# Fitting a nanobody to the helical face of RelE

How can a binder cover exposed oily side chains when charged ones lie between them? Burying a hydrophobic patch is usually favorable, but taking water away from a carboxylate is costly unless a polar partner replaces it. The addiction module toxin RelE from Campylobacterales poses this problem on a helical surface beside a short strand.

The target sequence: MPFKIQYYPEVFEDLEALSDDEFLEVDAYIEKLKVNPFLVSLPLENLGDNLLSECRKIYIANATIRMVIRVKNNEIQIVELIAVGPRAGGIVYDEAYRRLVDSGIGL

The starting binder, a 119-residue nanobody: EVQLVESGGGLVQPGGSLRLSCAASGFTFGDYYMSWVRQAPGKGLEWVSYIRAKSGVTNYADSVKGRFTISRDNSKNTLYLQMNSLRAEDTASYYCARRSKTTGDNDVWGQGTLVTVSS

Co-folded model of the target and the binder:
């Protein structure tokens, strides 16, 4: 069964900030995520008990850009795109964490 | 009301050209990625091309690369598809579609415009 893709609200603007080549590579990976997200992503294993430990990463543009996802593989198969952006300084992971916290508050 | 209305289809000879237009209304056009999708008689839907919300980044199905050009004019709320070097296999109804900001799938469709390439 193919996975459905859901963007976190901020991801649209993340995608708009990418260069042409970066966006095309991200878009190609999104198509692969629909088929099998576990074959094309790596877990974020060294993060302890924080919300990012449930997430996976994908290297984009010679590892200068990261896509952070979460896979829900229950009765509904969903890949949540949480953040896409520069890896430098851990910015993409800080944003991903913030977005997960904000969504968990429910307000 | 959100609407997409295609125009510019018609009968054309192989090797010819057509320019399709899609007039958008009822939403902030410049905020959405837009797509062209086609359906040949008796066939399923085939994605043709998309363009990012900013004018610039485009992508094409292999079957149309180098022959078709997608573009947009956000000041006129209009999407375009320039089709050159048309072939019989390009015969289809062509649909303009808006990509969802939350899924990336198409969520609003036009009624389509028919392109017939006669051999």
């Amino acid at each position: 069964m193919p996975f459905k893709i859901q963007y976190y609200p901020e991801v649209f603007e993340d995608l708009e900030a990418l260069s042409d080549d970066e966006f095309l590579e991200v878009d190609a990976y999104i198509e692969k995520l629909k088929v099998n997200p576990f074959l094309v992503s790596l877990p974020l294993e060294n993060l302890g008990d924080n919300l990012l430990s449930e997430c996976r990463k994908i290297y984009i543009a010679n590892a200068t850009i990261r896509m952070v996802i979460r896979v829900k593989n229950n009765e509904i198969q969903i890949v949540e795109l949480i953040a896409v952006g520069p890896r430098a300084g851990g910015i993409v992971y800080d944003e991903a964490y913030r977005r997960l916290v904000d969504s968990g508050i429910g307000l | 009301e959100v609407q997409l209305v295609e125009s510019g289809g018609g009968l054309v000879q192989p090797g010819g050209s057509l320019r399709l237009s899609c007039a958008a209304s009822g939403f902030t056009f410049g905020d959405y990625y837009m797509s062209w999708v086609r359906q040949a008689p008796g066939k399923g839907l085939e994605w043709v091309s998309y363009i990012r919300a900013k004018s610039g980044v485009t992508n094409y199905a292999d079957s149309v690369k180098g022959r078709f050009t997608i573009s947009r004019d956000n000041s006129k709320n209009t999407l375009y598809l320039q089709m050159n070097s048309l072939r019989a296999e390009d015969t289809a109804s062509y649909y303009c579609a808006r990509r969802s900001k939350t899924t990336g799938d198409n969520d609003v469709w036009g009624q389509g415009t028919l392109v017939t390439v006669s051999s």

All structures and binding effects here are computed rather than measured, and they may be mistaken. Residues are numbered sequentially along each chain, not by an antibody scheme. Each candidate is made from the best design so far and compared with it.

## Side chains in CDR1 and CDR3

The binder's Tyr32, in CDR1, has no steady contact with the target. Does Tyr32→Phe improve complementarity at the interface?

Prediction: No, binding is about unchanged. Phe32 makes no steady contact either, so the lost hydroxyl seems to matter little. The starting design stays in place.

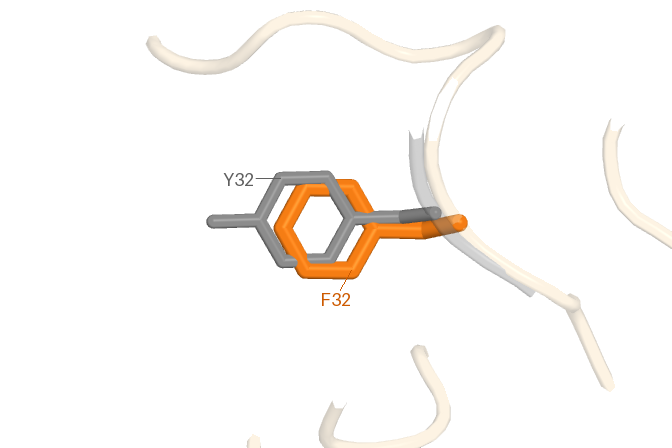
Tyr32→Phe, with the old side chain gray and the new one orange; target residues, blue in close-ups, are too distant to appear here. The close-ups each come from a single predicted structure, whose polar contacts are dashed; the description keeps to bonds found in a majority of the models.

In CDR3, Lys101 rests against the target's Phe12. Could Lys101→Tyr cost the binder some of its grip?

Prediction: Yes, the grip loosens greatly, and the model finds no reliable bound arrangement. Pairing two rings may sound attractive, but lysine's flexible chain and positive charge probably suit this acidic neighborhood better.

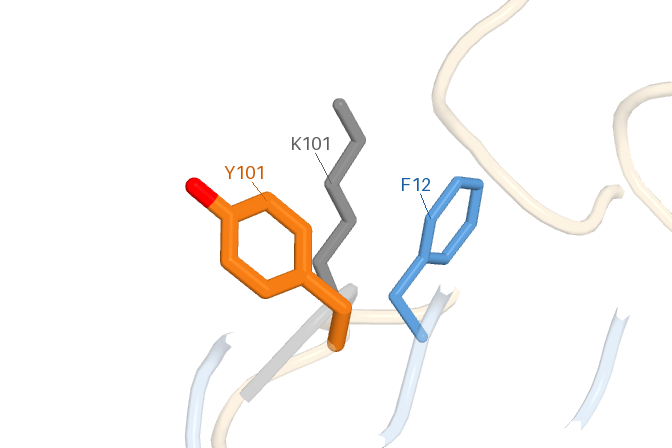
Lys101→Tyr beside the target's Phe12.

## CDR2 along the helical face

The binder's Tyr50 lies against the target's Phe23 and Asp27 and hydrogen-bonds to the latter. What happens to binding with Tyr50→Ser?

Prediction: Binding probably deteriorates, and the binder's placement becomes uncertain. Serine keeps a hydroxyl, but is likely too short to reach Asp27 or cover Phe23.

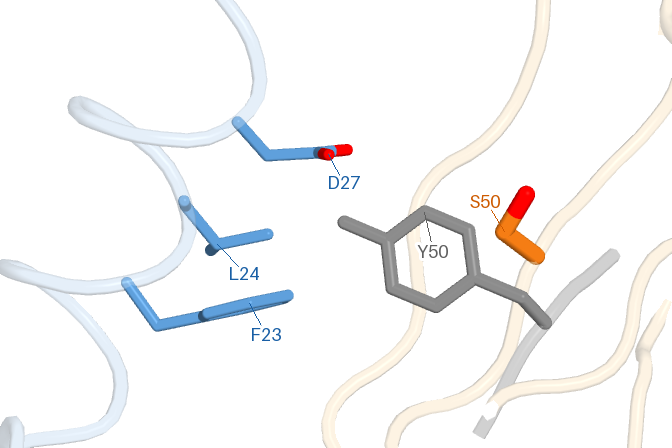
Tyr50→Ser with the target's Phe23, Leu24 and Asp27.

The binder's Ala53 only grazes the target's Phe12 and Glu16. Is Ala53→Phe harmful or helpful?

Prediction: Very harmful, apparently. No dependable complex emerges, which suggests that the space beside alanine cannot take a broad, rigid ring.

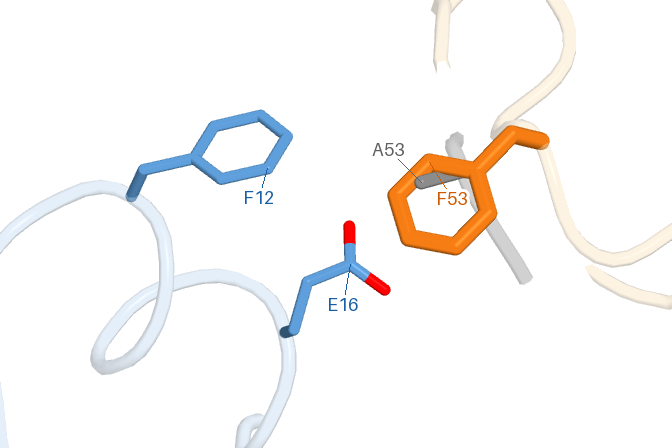
Ala53→Phe near the target's Phe12 and Glu16.

The binder's Arg52 hydrogen-bonds to the target backbone at Leu15, Glu16, Leu18 and Ser19, and leans on Phe23. Can you explain what Arg52→Gly does to binding?

Prediction: It impairs binding severely, leaving the docking unresolved. Backbone carbonyls at the end of a helix offer a cluster of hydrogen-bond acceptors. Arginine can serve several at once, whereas glycine has no side chain to offer.

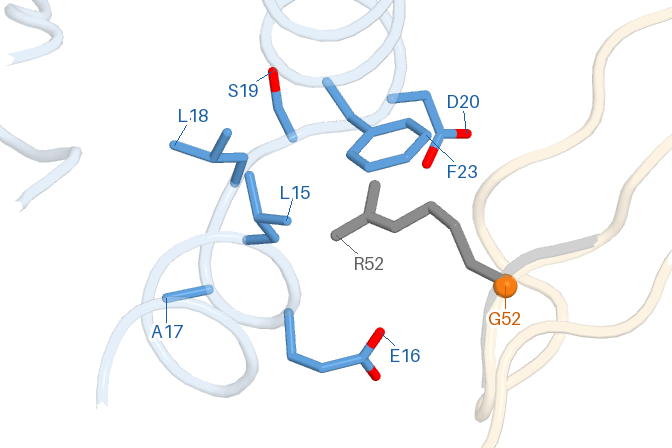
Arg52→Gly laid onto the earlier pose, with target residues Leu15 through Asp20 and Phe23.

Consider Arg52→His, at the same cluster of backbone contacts. Does it raise, lower or preserve binding?

Prediction: It lowers binding sharply, with no trustworthy pose. Histidine can donate hydrogen bonds, but it is shorter and usually neutral, so it probably cannot reproduce arginine's network.

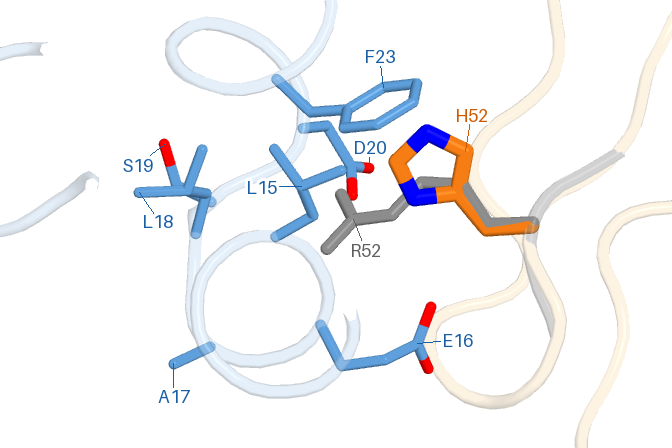
Arg52→His laid onto the earlier pose, with target residues Leu15 through Asp20 and Phe23.

Near Arg52 and its backbone partners, the binder's Val57 touches the target's Asp20. Does combining Arg52→Asn with Val57→Asn improve complementarity?

Prediction: No, binding worsens greatly, and the model cannot settle on a complex. Given the other replacements at position 52, losing arginine could be enough to explain this. The effect of Asn57 cannot be separated.

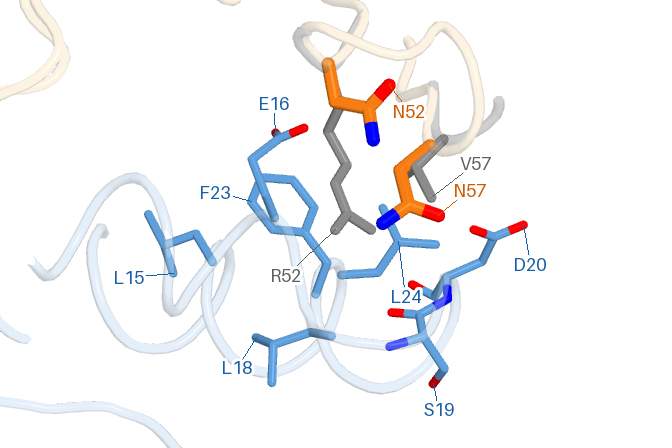
Arg52→Asn and Val57→Asn laid onto the earlier pose, with target residues including Glu16, Asp20 and Phe23.

Return to Tyr50, which contacts the target's Phe23 and Asp27. Could Tyr50→Asp weaken the binder's grip?

Prediction: Yes, the grip loosens drastically, and no convincing pose remains. Like serine, aspartate gives up the ring. It also brings a negative charge toward Asp27, a plausible reason for the larger loss.

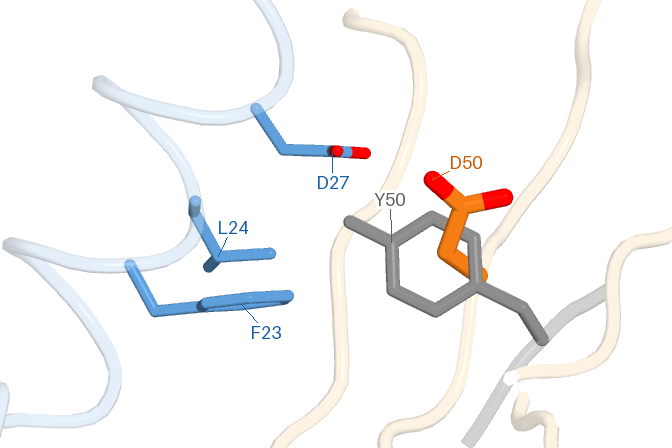
Tyr50→Asp with the target's Phe23, Leu24 and Asp27.

## Around Asp27, Phe12 and Glu16

Arg99, in CDR3, forms a salt bridge with the target's Asp27. What happens to binding when the binder carries Arg99→Tyr?

Prediction: Binding probably deteriorates a great deal, and the pose is left in doubt. A neutral tyrosine cannot balance the carboxylate's charge, which likely makes Asp27 costlier to cover.

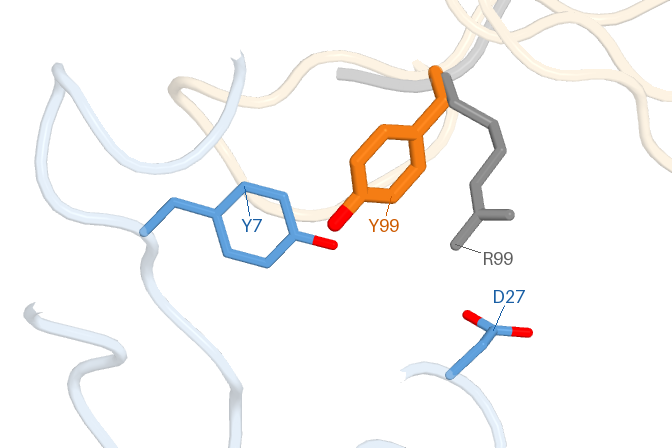
Arg99→Tyr laid onto the earlier pose, with the target's Tyr7 and Asp27.

The binder's Lys101 still lies on the target's Phe12. Is Lys101→Ile harmful or helpful?

Prediction: Harmful, apparently, though less so than tyrosine. The binder again lacks a secure placement. Hydrophobicity alone seems insufficient here, since both replacements sacrifice lysine's flexibility and charge.

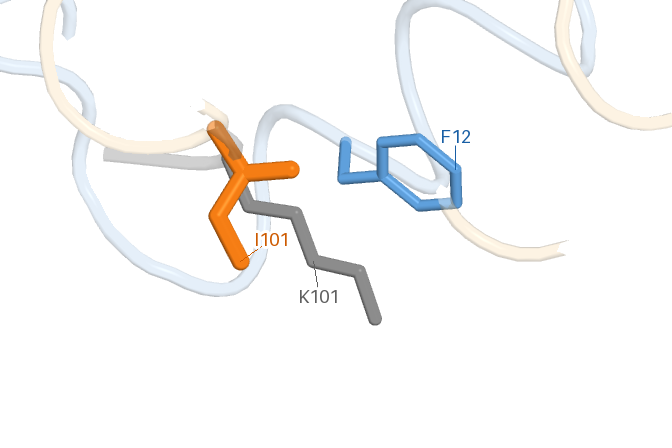
Lys101→Ile beside the target's Phe12.

Lys54, in CDR2, rests on the target's Glu16 and hydrogen-bonds to it through its own backbone. How would you expect Lys54→Asp to affect binding?

Prediction: It impairs binding strongly, and no reliable geometry is found. Aspartate could in principle keep the backbone bond, so repulsion from Glu16 is the likelier culprit.

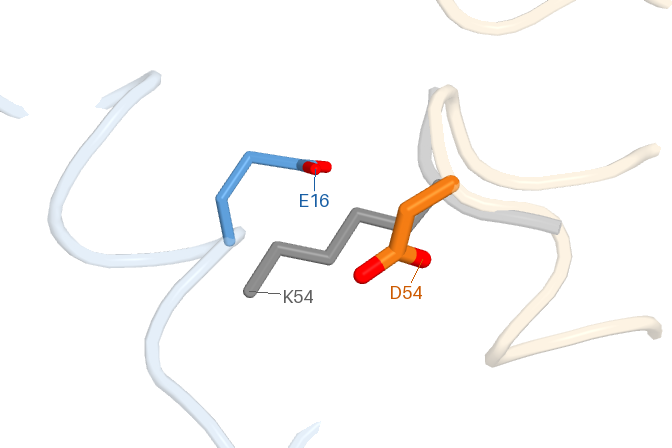
Lys54→Asp laid onto the earlier pose, with the target's Glu16.

The binder's Thr102 pairs backbone to backbone with the target's Tyr7, while Arg99 bridges to Asp27. Consider Arg99→Tyr together with Thr102→Val. Does the pair raise, lower or preserve binding?

Prediction: It lowers binding steeply, without a credible docked structure. Arg99→Tyr alone already brings a large loss, so we learn only that Val102 does not rescue it.

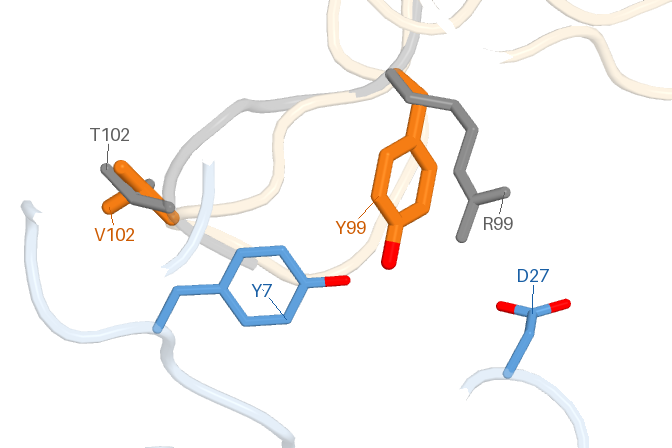
Arg99→Tyr and Thr102→Val laid onto the earlier pose, with the target's Tyr7 and Asp27.

Back in CDR2, Ala53 just brushes the target's Phe12 and Glu16. Does Ala53→Tyr improve complementarity?

Prediction: No, binding becomes much worse, and the model cannot place the binder with confidence. As with phenylalanine, the ring probably crowds the site, and an added hydroxyl does not compensate.

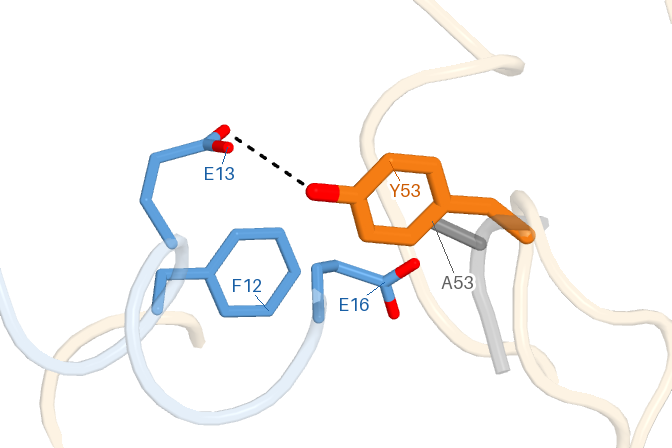
Ala53→Tyr near the target's Phe12, Glu13 and Glu16.

Stay with Ala53 and its faint contact with Phe12 and Glu16. Could Ala53→Ile cost the binder some grip?

Prediction: No, the grip tightens. Ile53 packs against both target residues, and the binder's Arg52 gains a salt bridge with Glu16. A medium-sized aliphatic side chain seems to fill a gap that alanine leaves open and rings overfill. This becomes the best design so far.

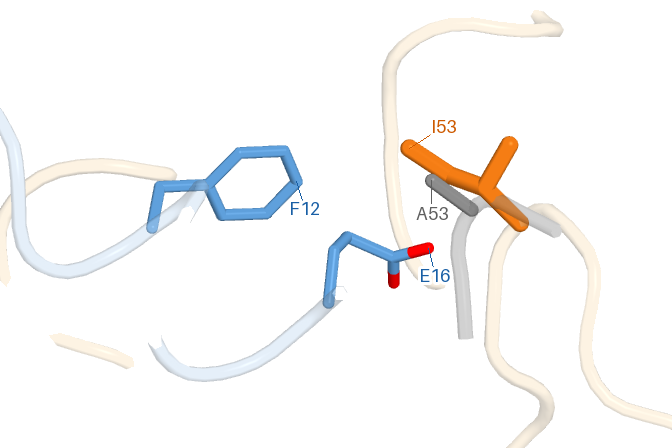
Ala53→Ile with the target's Phe12 and Glu16.

With Ile53 in place, the binder's Val57 touches the target's Asp20, and Lys101 touches Phe12. What happens to binding with Val57→Arg and Lys101→Arg together?

Prediction: Binding probably improves. Arg57 lies against Glu16 and hydrogen-bonds to its backbone, while Arg101 keeps the contact with Phe12. The binder's Tyr33 and Asn59 gain bonds to the target backbone at Glu16 and Asp20, respectively. In exchange, Tyr33 stops packing on Glu16, and Arg52 loses its salt bridge and backbone bond there.

Long, positive side chains plausibly suit this acidic surface, but neither mutation can be credited alone. Both are carried forward.

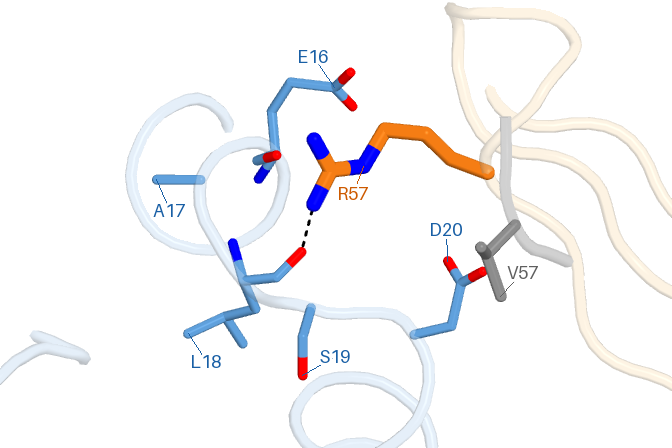
Val57→Arg with target residues Glu16 through Asp20, the old binder laid onto the new pose.

## From the aromatic patch to the strand

Tyr33, in CDR1, packs against the target's Phe12 and Phe23 and hydrogen-bonds to both the side chain and backbone of Glu16. Is Tyr33→Trp harmful or helpful?

Prediction: Helpful, apparently. Trp33 touches Tyr7, Phe12, Leu15, Glu16 and Phe23, and keeps a hydrogen bond to the Glu16 side chain. The larger indole likely covers more hydrophobic surface while still offering the carboxylate a donor.

Elsewhere in the binder, framework Trp47 meets the target's Leu24, and Arg52 packs on Glu16 and regains its backbone bond there. Tyr50 loses its packing on Phe23, as does Ile53 on Glu16. Trp33 joins the best design so far.

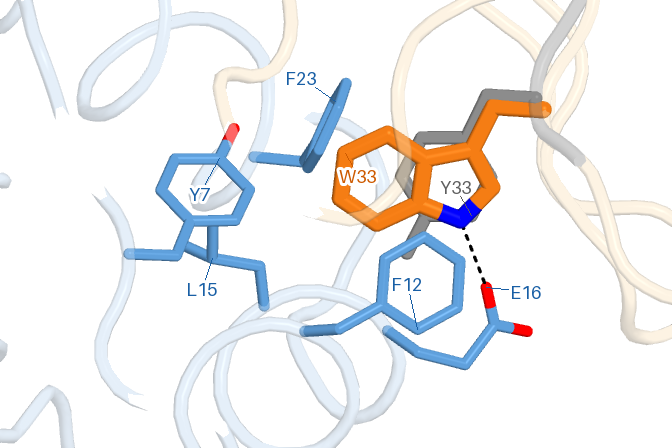
Tyr33→Trp among the target's Tyr7, Phe12, Leu15, Glu16 and Phe23.

In CDR3, the backbone of Thr102 hydrogen-bonds to the target's Gln6 and Tyr7, while Thr103 only skims Ile5, Gln6 and Tyr7. What do Thr102→Glu and Thr103→Ile together do to binding?

Prediction: They impair it. Glu102 keeps the backbone pairing with Tyr7 but loses the bond to Gln6, against which Ile103 now packs. The binder's Gly104 gains hydrogen bonds to Ile5 and Lys34, and Tyr50 packs on Asp27. However, Trp33 loses Tyr7, and Arg52 and Arg57 stop packing on Glu16.

Gains along the strand may come at the expense of the central patch, though these mixed changes do not clearly explain the loss or single out either mutation. Neither is kept.

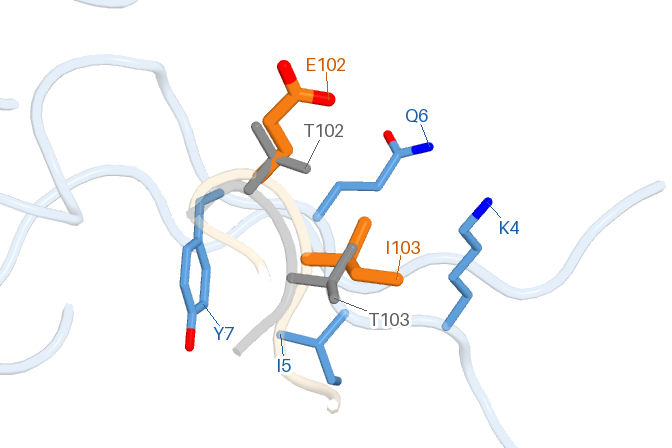
Thr102→Glu and Thr103→Ile along target residues Lys4 through Tyr7.

## What this target wants from a binder

The best design overall carries Tyr33→Trp, Ala53→Ile, Val57→Arg and Lys101→Arg. It is predicted to bind far better than the starting nanobody, with a confidently modelled interface.

Its sequence: EVQLVESGGGLVQPGGSLRLSCAASGFTFGDYWMSWVRQAPGKGLEWVSYIRIKSGRTNYADSVKGRFTISRDNSKNTLYLQMNSLRAEDTASYYCARRSRTTGDNDVWGQGTLVTVSS

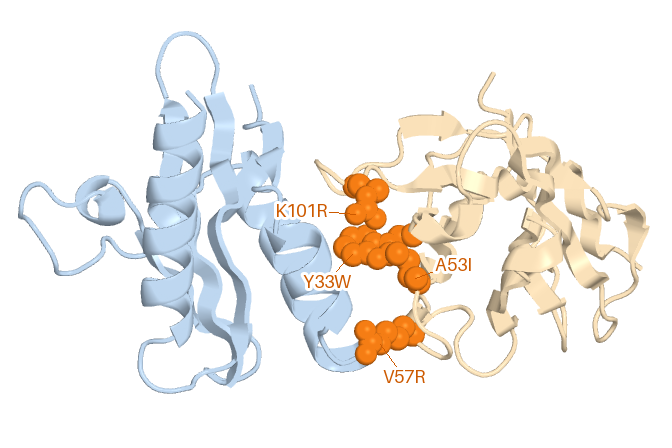
The final complex, with the target pale blue, the binder pale orange and the side chains that differ from the start as orange spheres.

The predictions favor hydrophobic side chains sized to their positions. Binder position 33 suits a large aromatic with a hydrogen-bond donor, spanning the target's Phe12 and Phe23. Position 53 suits isoleucine against Phe12, and disfavors aromatic rings.

Around this core, the predictions favor long, positive side chains. Arg52 holds the target backbone from Leu15 to Ser19 and, in the final model, forms a salt bridge with Asp20. Arg57 pairs with Glu16, Arg99 pairs with Asp27, and position 101 lays lysine or arginine on Phe12. Along the strand, the favored design keeps Thr102 with its backbone bonds to Gln6 and Tyr7.

The predictions argue against acidic residues at binder positions 50 and 54, and against giving up the charge and reach of positions 52, 99 and 101. They also favor keeping Tyr50, although its replacements are tested only in the starting design and it is not among the final model's main contacts.